# A Nanobody on the Helices of Archaeal Prefoldin Subunit Beta

The target is prefoldin subunit beta from Archaea, part of a chaperone that captures unfolded proteins; the sequence shown may be one domain of it.

Target sequence: MQKIPPNIQHEIQQFQQMEQQYQMVAAQKQKLSIELNETTLALQELEKEADIVYKSIGSILVKTDKEELKKELGEKKENLDVRLKTLERQEQRLLEKLKNMRAKIEQMLGSAGVQAG

The site is formed mainly by two stretches of helix. One offers Ile12, Phe15, Glu19 and Tyr22; the other offers Leu95, Lys99, Arg102, Ile105, Glu106 and Leu109. Val114, near the chain's end, adds a greasy patch at the edge. The surface is therefore mixed: hydrophobic side chains sit among acidic and basic ones.

The binder is a nanobody, numbered sequentially along the chain shown rather than by an antibody scheme.

Starting binder: QVQLVESGGGSVQAGGSLRLSCAASGKFSNIKELGWFRQAPGKEREGVAALEKLLGTTYYADSVKGRFTVSLDNAKNTVYLQMNSLKPEDTALYYCAASNSTIFLWNQDSDYAYWGQGTQVTVSA

The predicted pose of the binder on its target:
């Protein structure tokens, strides 16, 4: 087993921390994407000719105004759209950082004589 | 957590081509590094090619550069090794390997946690 110098080990630890940040952003993006899809489907159902609609509050269903619910879900959808765009930008910035950090670590390993093959 | 099964090995004349496949099952989303290794009789197992999954970076042994190509089909959870212009010295048992941790020394077999059983490639003169 080749021994990695301490300064390179530090860079690897920084890379691993950035990987964790990337995974957190990616997971949050997936969660919001599911919620956006559910909100979009709910809005599509509200365009149907049903007169009576119910809103889920915890474990109960509460009769609610159809047009008020459309407004509420529409605002939620817009909020989700904005937040997803922010997460997508953050995700891309983290990927660029990870790419650069990996290249730096590989270059440092080559300069230190630690063989990759 | 991940099972790897190689296929596509066989016998071919020098100058021929083969495509190896490595089908992954289980938690493929956790895999960060994929590699191909080979071992000829009486020799040490050696790294042939590798692919880093997140960024798509590929690595090759000098002996196979320009002839071999590693690629990944995420939809099928399958990594491929396209082997062109095969030589008798490429004769070996080829293994697929994977790691759920980032690897910076792509050709160190001790860094890979998951291994297939291997597929034989035989290249006759």
């Amino acid at each position: 087993m080749q021994k990695i110098p301490p300064n390179i080990q530090h860079e690897i630890q920084q890379f691993q921390q950035m990987e964790q940040q990337y995974q957190m952003v990616a997971a949050q993006k997936q969660k919001l994407s599911i919620e956006l899809n559910e909100t979009t489907l709910a809005l599509q159902e509200l365009e149907k000719e049903a007169d009576i609609v119910y809103k889920s509050i915890g474990s109960i269903l509460v009769k609610t105004d159809k047009e008020e619910l459309k407004k509420e879900l529409g605002e939620k959808k817009e909020n989700l759209d904005v937040r997803l765009k922010t997460l997508e930008r953050q995700e891309q910035r983290l990927l660029e950082k990870l790419k650069n950090m990996r290249a730096k670590i590989e270059q440092m390993l080559g300069s230190a004589g630690v063989q990759a093959g | 957590q991940v099972q790897l099964v190689e296929s596509g090995g066989g016998s071919v004349q020098a100058g021929g081509s083969l495509r190896l496949s490595c089908a992954a099952s289980g938690k493929f989303s956790n895999i960060k590094e994929l590699g191909w290794f080979r071992q000829a009789p009486g020799k040490e197992r050696e790294g042939v090619a590798a692919l880093e999954k997140l960024l798509g970076t590929t690595y090759y042994a000098d002996s196979v550069k320009g002839r071999f190509t590693v690629s990944l089909d995420n939809a099928k959870n399958t990594v491929y090794l396209q082997m062109n212009s095969l030589k008798p010295e490429d004769t070996a048992l080829y293994y697929c390997a994977a790691s759920n941790s980032t690897i910076f020394l792509w050709n160190q077999d001790s860094d890979y946690a998951y291994w297939g059983q291997g597929t034989q490639v035989t290249v006759s003169a």

In its modeled complex, CDR1 supplies Lys32 and Glu33, which form salt bridges with the target's Glu19 and Arg102. CDR2 brings Glu52, Leu54, Leu55 and Tyr59. CDR3 brings Thr102, Ile103, Phe104 and Leu105, with Phe104 resting among Ile12, Phe15, Arg102 and Ile105 of the target.

Structures and binding outcomes alike are computed from models, and no experiment has tested them. Each variant below is compared with the incumbent, the best design at that point.

## 1. Thr57Asn and Thr102Ser

Is the version with Thr57Asn and Thr102Ser a better binder than the starting design? Thr57, in CDR2, has no steady contact with the target. Thr102, in CDR3, packs against the target's Phe15 and hydrogen-bonds to its Glu19.

Yes, it is predicted to be the better binder, and both swaps carry forward into the new incumbent. Asn57 only grazes the target's Arg102, while Ser102 keeps the hydrogen bond to Glu19 but gives up the packing on Phe15. Elsewhere, binder Lys32 now packs on Glu19, Leu55 on Arg102 and Leu105 on Ile4. These added contacts may explain the gain, but neither swap can be credited alone.

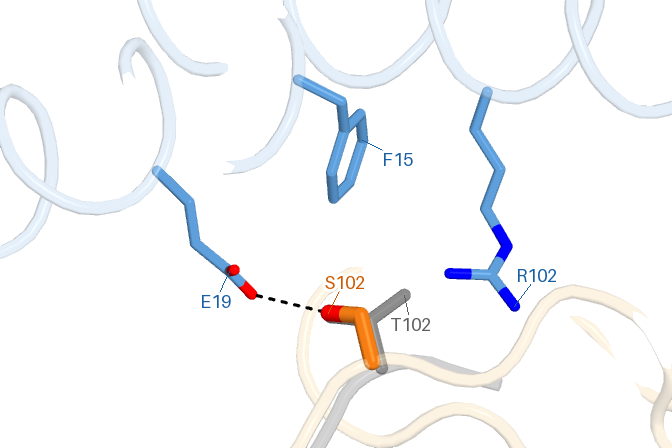
Close-up of Thr102Ser, with the old side chain gray, the new one orange, and the target's Phe15, Glu19 and Arg102 blue. Throughout, dashed lines are the polar contacts of just the one model drawn; only those that persist from model to model count as bonds in the text.

## 2. Gln108Ile and Ala113Asp

Are Gln108Ile and Ala113Asp tolerated without loss of affinity? Both positions lie late in CDR3. Gln108 brushes the target's Gln2 and Ala116; Ala113 makes no steady contact.

No, a large loss of affinity is predicted, and the incumbent stays. The model finds no reliable placement for this variant, so there are no new contacts to interpret. The old ones are too slight to explain so big a drop.

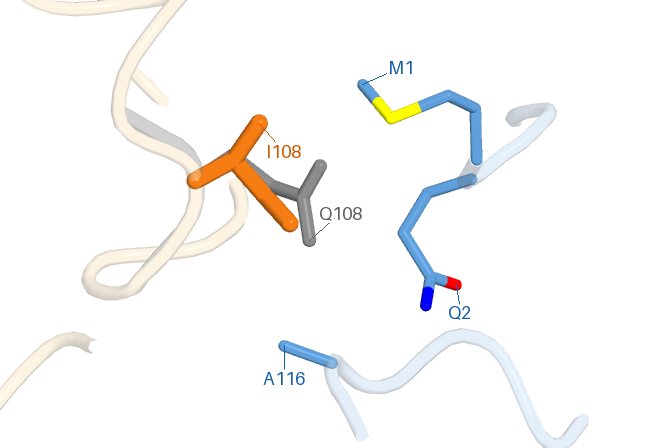
Close-up of Gln108Ile, laid onto the earlier design's pose, with the target's Met1, Gln2 and Ala116.

## 3. Tyr59Gln and Ser102Ala

True or false: Tyr59Gln and Ser102Ala together would boost the binder's affinity for the target. Tyr59, in CDR2, hydrogen-bonds to the target's Arg102 and Glu106 and packs on Glu106. Ser102 hydrogen-bonds to Glu19.

False; affinity is predicted to go down, and the incumbent is unchanged. Gln59 merely brushes Glu106, and Ala102 only skims Phe15, Glu19 and Arg102 of the target. Leu55 gains packing on Leu98, which evidently does not compensate. The likely reason is the loss of hydrogen bonds at both positions, since alanine's side chain cannot form one; how the blame divides is unknown.

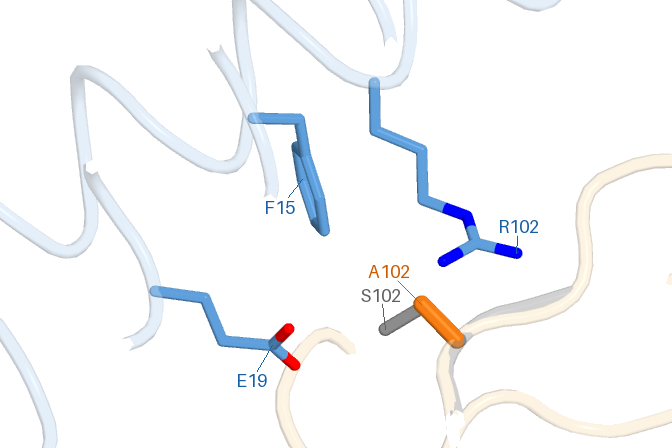
Close-up of Ser102Ala, with the target's Phe15, Glu19 and Arg102.

## 4. Glu33Met and Glu52Tyr

Does carrying Glu33Met and Glu52Tyr make a better binder than the incumbent? Glu33, in CDR1, forms a salt bridge with the target's Arg102. Glu52, in CDR2, packs on the same arginine.

Yes, this is the better binder by prediction, and both swaps are kept in the new incumbent. Met33 barely reaches Arg102, so the salt bridge is gone. Tyr52, however, packs on both Phe15 and Arg102 and hydrogen-bonds to Glu19. Ser102 now packs on Phe15, and Leu55 shifts from Arg102 to Leu98. Tyrosine probably suits this mixed spot because it is both aromatic and polar, though the two swaps are not separated.

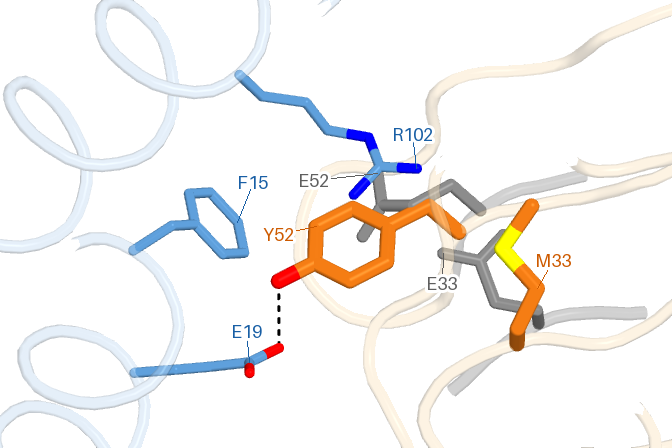
Close-up of Glu52Tyr and Glu33Met, with the target's Phe15, Glu19 and Arg102.

## 5. Phe104Val and Leu105Ile

Can the incumbent take Phe104Val and Leu105Ile without losing affinity? These are neighbors in CDR3. Phe104 packs on the target's Ile12, Phe15, Arg102 and Ile105, while Leu105 packs on Ile4 and Val114.

No, affinity is predicted to fall, and the incumbent stays. Neither Val104 nor Ile105 of the binder holds a steady contact. Ile103 picks up packing on Ile12 and Arg102, but Leu54 lets go of Leu95. Valine is much smaller than phenylalanine and probably leaves space unfilled; the share due to isoleucine is unclear.

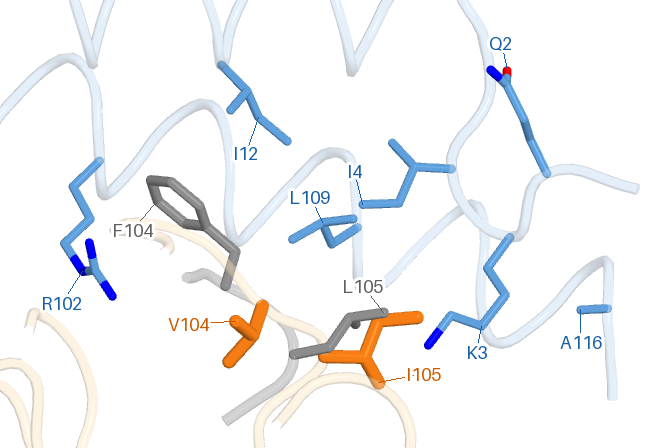
Close-up of Phe104Val and Leu105Ile, with target residues including Ile4, Ile12, Arg102 and Leu109.

## 6. Leu55Lys and Asn107Ser

True or false: Leu55Lys with Asn107Ser would raise affinity. Leu55, in CDR2, packs on the target's Leu98 and Lys99. Asn107, in CDR3, lightly touches Gln115 and Gly117.

False; affinity is predicted to drop steeply, and the incumbent holds. No trustworthy pose emerges, so new contacts cannot be described. One plausible cause is charge: lysine at 55 would replace a greasy side chain with a positive one near the target's own Lys99. Asn107Ser may also contribute.

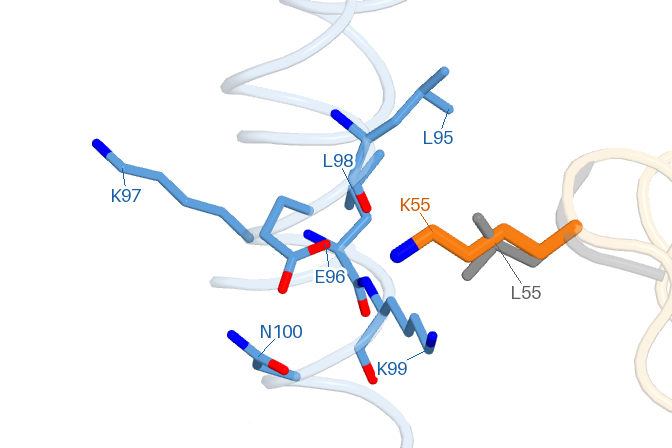
Close-up of Leu55Lys, laid onto the earlier design's pose, with target residues including Leu95, Leu98 and Lys99.

## 7. Leu55Gln and Tyr59Leu

Is the Leu55Gln and Tyr59Leu variant a better binder than the incumbent? Leu55 packs on the target's Leu98 and Lys99. Tyr59 hydrogen-bonds to Arg102 and Glu106 and packs on Glu106.

No, it is predicted to be a far poorer binder, so nothing carries forward. Again the modeled complex gives no dependable placement. The pair puts a polar side chain where a greasy one met Leu98, and a greasy one where tyrosine made hydrogen bonds. That double mismatch probably hurts, but the variant cannot say which half matters more.

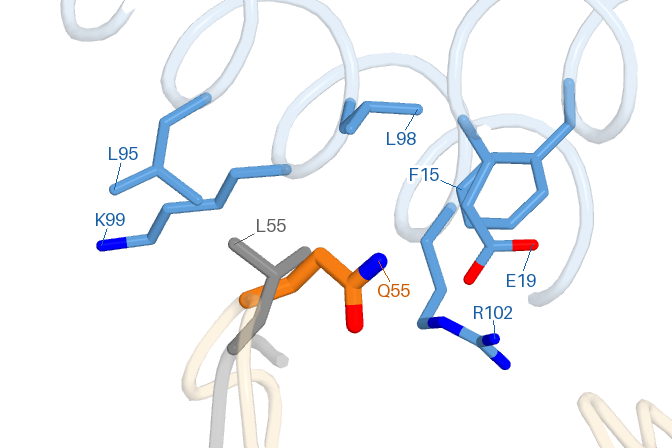
Close-up of Leu55Gln, with target residues including Leu95, Leu98, Lys99 and Arg102.

## 8. Ser102Arg and Asn107His

Are Ser102Arg and Asn107His tolerated with affinity intact? Ser102 packs on the target's Phe15, hydrogen-bonds to Glu19, and makes a backbone hydrogen bond to Gln16. Asn107 only touches Gln115 and Gly117 in passing.

No, a large loss of affinity is predicted, and the incumbent remains. Yet the new contacts look respectable. The binder's Arg102 forms a salt bridge with Glu19 and packs on Ile12 and Gln16, while His107 packs on Gln115 and hydrogen-bonds to its backbone. What disappears is the packing on Phe15 and that of Leu54 on Leu95. The contacts do not explain the size of the fall; a visible salt bridge is no guarantee of a better prediction.

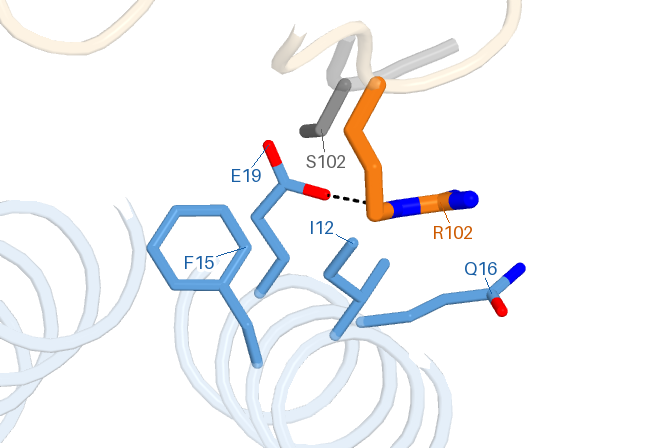
Close-up of Ser102Arg, with the target's Ile12, Phe15, Gln16 and Glu19.

## 9. Met33Ala and Tyr52Glu

True or false: Met33Ala and Tyr52Glu would improve affinity for the target. Met33 grazes the target's Arg102. Tyr52 packs on Phe15 and Arg102 and hydrogen-bonds to Glu19.

False; affinity is predicted to go down, and the incumbent stays. Ala33 has no steady contact. Glu52 still packs on Arg102 but loses both Phe15 and Glu19, although Leu55 gains Arg102. A negative side chain near the target's negative Glu19 is a likely handicap, with Met33Ala possibly adding to it.

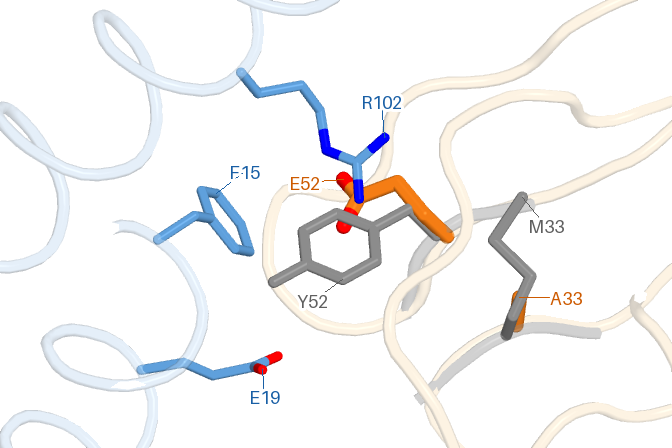
Close-up of Tyr52Glu and Met33Ala, with the target's Phe15, Glu19 and Arg102.

## 10. Ser99Ala and Ala113Asp

Does the variant with Ser99Ala and Ala113Asp bind better than the incumbent? The two positions are at opposite ends of CDR3, and neither has a steady contact with the target.

No, the two are predicted to be on par, and the incumbent is kept. Ala99 and Asp113 do not touch the target steadily either, which fits the flat result. Since Ala113Asp also appears in variant 2, its quiet behavior here suggests that it is not enough by itself to cause that collapse.

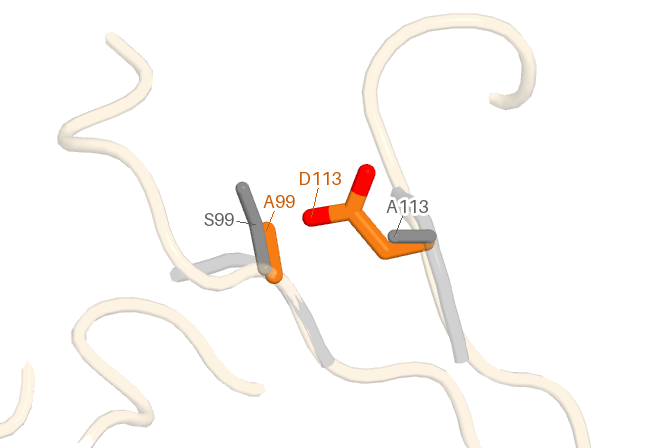
Close-up of Ser99Ala and Ala113Asp, with no target residue close enough to be drawn.

## 11. Leu54Asn and Asn57His

Can Leu54Asn and Asn57His be made without loss of affinity? Both are in CDR2. Leu54 packs on the target's Tyr22 and Leu95, whereas Asn57 just grazes Arg102 and Glu106.

No, affinity is predicted to be lost, and the incumbent stands. His57 gains real contacts, packing on Lys99 and Arg102 and hydrogen-bonding to the backbone of Lys99. Asn54, though, only skims Tyr22 and Leu95, and Leu105 loses Ile4. Polar asparagine is probably a poor substitute for leucine against Leu95, and the histidine's contacts do not make up the difference.

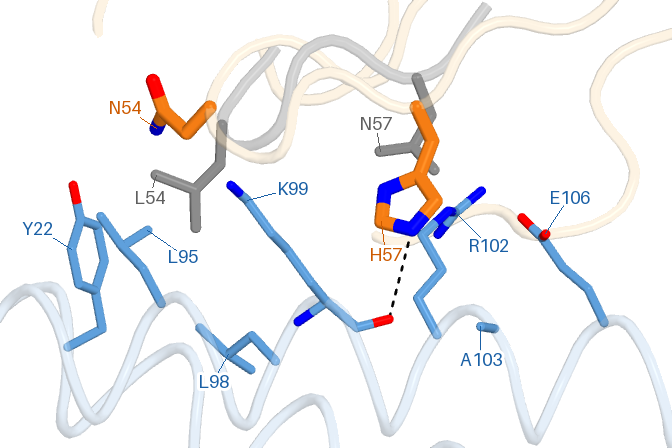
Close-up of Leu54Asn and Asn57His, with target residues including Tyr22, Leu95, Lys99 and Arg102.

## 12. Ser102Trp and Phe104Tyr

True or false: Ser102Trp and Phe104Tyr would strengthen binding. Ser102 packs on the target's Phe15 and hydrogen-bonds to Glu19, with its backbone bonded to Gln16. Phe104 packs on Ile12, Phe15, Arg102 and Ile105.

False; affinity is predicted to fall heavily, and the incumbent is untouched. No credible pose is available to show new contacts. Tryptophan is far bulkier than serine and may simply not fit, while tyrosine brings a polar group into a largely greasy setting. Either could be responsible.

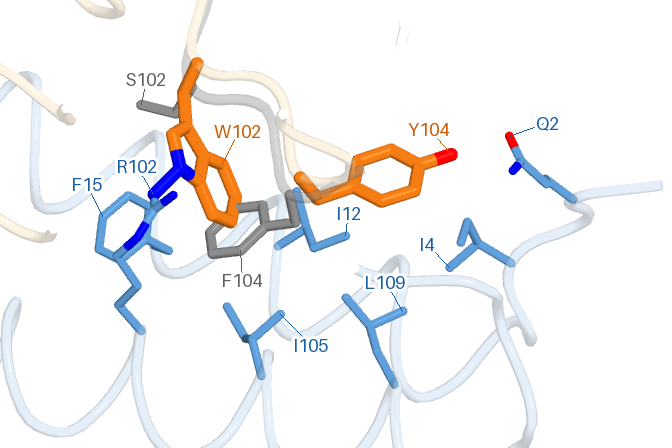
Close-up of Phe104Tyr and Ser102Trp, with target residues including Ile12, Phe15, Arg102 and Ile105.

## 13. Tyr52Glu and Leu55Val

Is the binder with Tyr52Glu and Leu55Val better than the incumbent? Tyr52 packs on the target's Phe15 and Arg102 and hydrogen-bonds to Glu19. Leu55 packs on Leu98 and Lys99.

No, it is predicted to be the poorer binder, and the incumbent stays. Glu52 keeps only Arg102, just as in variant 9. Val55 holds on to Lys99 but not Leu98, and Tyr59 loses its hydrogen bond to Arg102. An acidic residue near Glu19 again looks unfavorable, and the shorter valine may add to the loss.

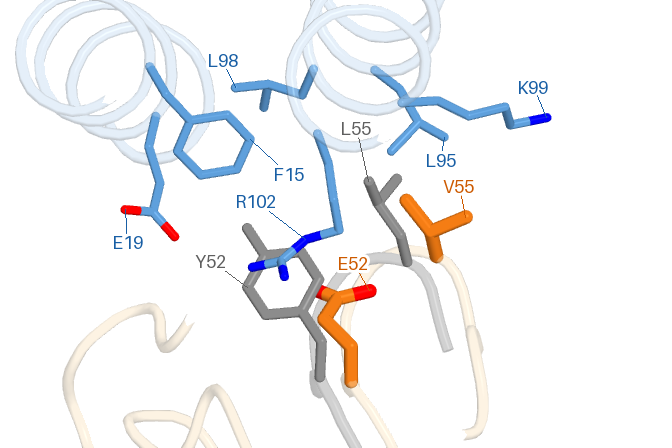
Close-up of Leu55Val and Tyr52Glu, with target residues including Phe15, Glu19, Leu98 and Arg102.

## 14. Leu55Phe and Leu105Ala

Are Leu55Phe and Leu105Ala accepted at no cost in affinity? Leu55 packs on the target's Leu98 and Lys99; Leu105, in CDR3, packs on Ile4 and Val114.

No, affinity is predicted to be lost, and the incumbent remains. Phe55 actually widens its contact, adding Leu95 to Leu98 and Lys99. Ala105, by contrast, has no steady contact, and Lys32 loses its salt bridge with Glu19. Alanine is probably too small to replace leucine at the edge of the site, though Phe55 is not cleared of blame.

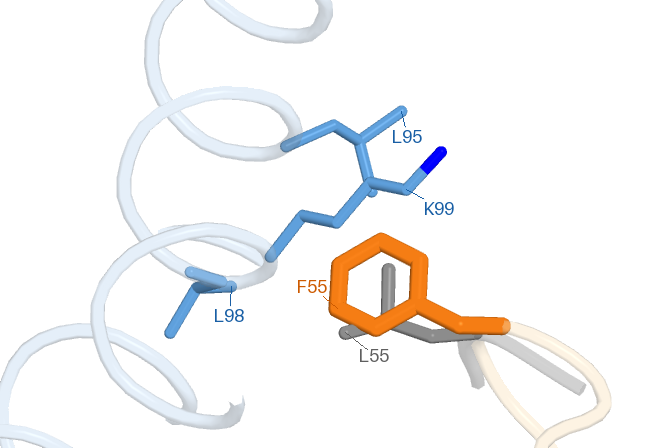
Close-up of Leu55Phe, with the target's Leu95, Leu98 and Lys99.

## 15. Gln108Thr and Asp109Pro

True or false: Gln108Thr and Asp109Pro would boost affinity. In the incumbent, neither of these CDR3 residues keeps a steady contact with the target.

False; affinity is predicted to stay level, so the incumbent is retained. Thr108 and Pro109 make no steady contact either, which is consistent with so little changing.

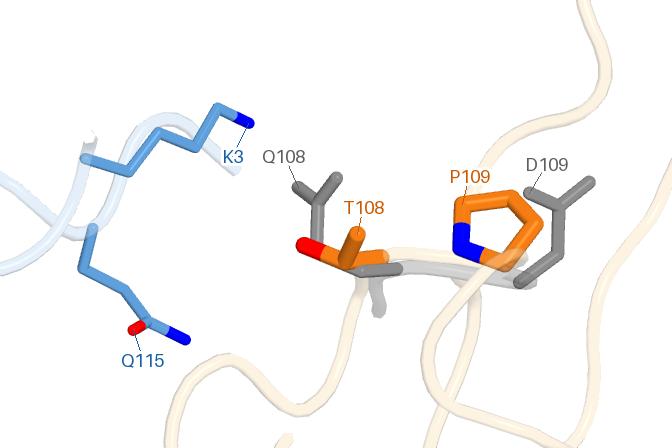
Close-up of Gln108Thr and Asp109Pro, with the target's Lys3 and Gln115.

## 16. Asn57Tyr and Phe104Trp

Do Asn57Tyr and Phe104Trp give a better binder than the incumbent? Asn57 grazes the target's Arg102 and Glu106. Phe104 packs on Ile12, Phe15, Arg102 and Ile105.

No, the variant is predicted to bind less well, and the incumbent stays. Tyr57 packs on Arg102, and Trp104 keeps every old partner while adding Glu106 and Leu109. But Leu55 trades Leu98 for Arg102, and Leu105 loses Ile4. The larger side chains may disturb their neighbors, so more contact at one position need not help the whole.

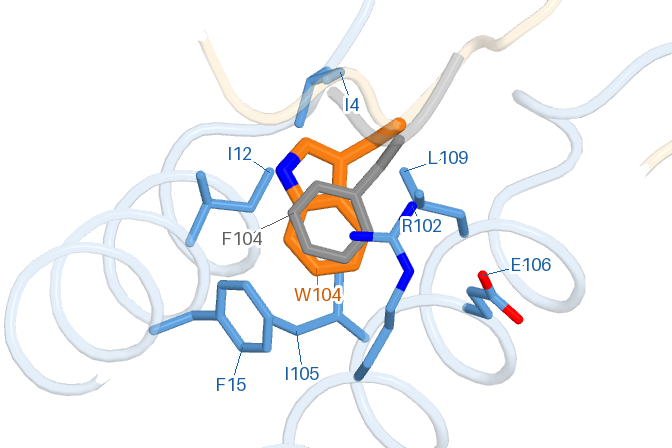
Close-up of Phe104Trp, with target residues including Ile12, Phe15, Arg102 and Leu109.

## 17. Tyr52Phe and Phe104Leu

Are Tyr52Phe and Phe104Leu tolerated without loss of affinity? Tyr52 packs on the target's Phe15 and Arg102 and hydrogen-bonds to Glu19; Phe104 packs on Ile12, Phe15, Arg102 and Ile105.

No, a loss of affinity is predicted, and the incumbent holds. Phe52 keeps its packing but not the hydrogen bond, as expected without tyrosine's hydroxyl. Leu104 loses Phe15, though it gains packing and a backbone-to-backbone hydrogen bond with Gly117. Both swaps may contribute.

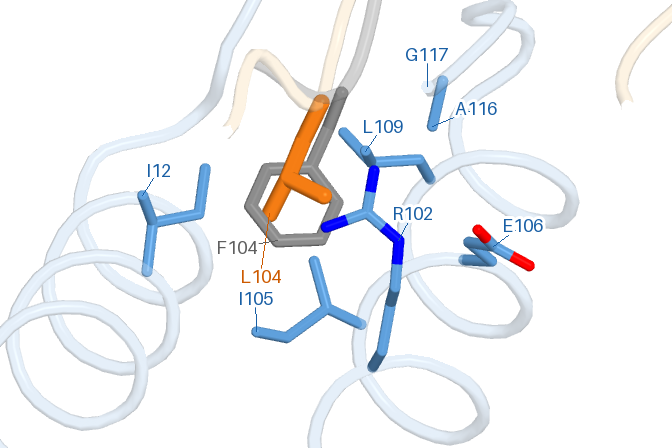
Close-up of Phe104Leu, with target residues including Ile12, Arg102, Ile105 and Gly117.

## 18. Ser102Thr and Phe104Leu

True or false: Ser102Thr and Phe104Leu would increase affinity. Ser102 packs on the target's Phe15, hydrogen-bonds to Glu19 and reaches Gln16 through its backbone. Phe104 packs on Ile12, Phe15, Arg102 and Ile105.

False; affinity is predicted to drop sharply, and the incumbent is unchanged. Thr102 keeps Phe15 and Glu19 and packs on Gln16, but the backbone hydrogen bond is gone. Leu104 again loses Phe15, perhaps because it lacks an aromatic ring. Most contacts survive, so they do not account for the size of the drop.

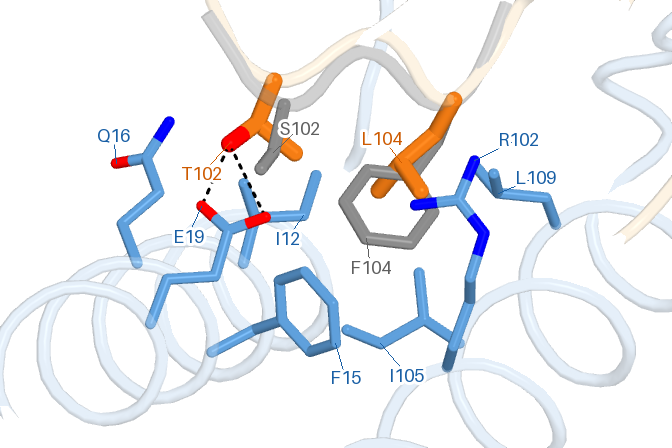
Close-up of Phe104Leu and Ser102Thr, with target residues including Phe15, Gln16, Glu19 and Arg102.

## The best design

The overall best is the incumbent set by variant 4: the starting binder plus Thr57Asn, Thr102Ser, Glu33Met and Glu52Tyr. It is predicted to bind far better than the start, with moderate confidence in the modeled interface.

Final binder: QVQLVESGGGSVQAGGSLRLSCAASGKFSNIKMLGWFRQAPGKEREGVAALYKLLGNTYYADSVKGRFTVSLDNAKNTVYLQMNSLKPEDTALYYCAASNSSIFLWNQDSDYAYWGQGTQVTVSA

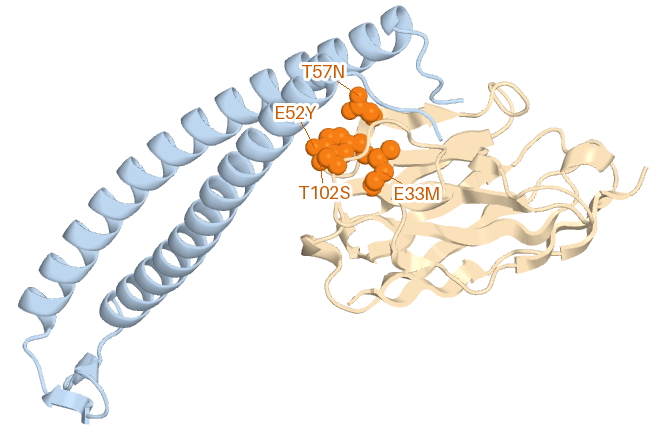
The whole final complex, target pale blue and binder pale orange, with side chains that differ from the start as orange spheres.

## What this target wants from a binder

The predictions favor a greasy core with polar contacts around it. At 104, phenylalanine is the side chain to keep: valine, leucine, tyrosine and tryptophan all appear in losing variants, always alongside another swap. Leucines at 54, 55 and 105 serve the hydrophobic patches around Leu95, Leu98, and Ile4 with Val114. Position 55 looks especially intolerant of lysine or glutamine, although those tests were paired too.

Position 52 favors tyrosine, which combines aromatic packing on Phe15 with a hydrogen bond to Glu19. Glutamate loses there twice, and phenylalanine loses in its one paired test. Tyrosine at 59 also appears valuable for its polar contacts with Arg102 and Glu106. Position 102 favors small, polar serine; alanine, threonine, arginine and tryptophan all accompany losses. Lys32, never swapped, offers a charge that suits Glu19.

Asparagine at 57 belongs to the best design, but its own contribution is unresolved. So is that of methionine at 33, though its arrival shows that the original salt bridge to Arg102 can be given up in the right company. The tested swaps at 99, 109 and 113 offer little leverage, and 108 accepts threonine, while isoleucine there accompanies a collapse.

What to avoid, then, is added negative charge near Glu19, polar or positive replacements for the CDR2 leucines, and bulk for its own sake. Extra contacts, even a salt bridge, do not reliably bring a better prediction here.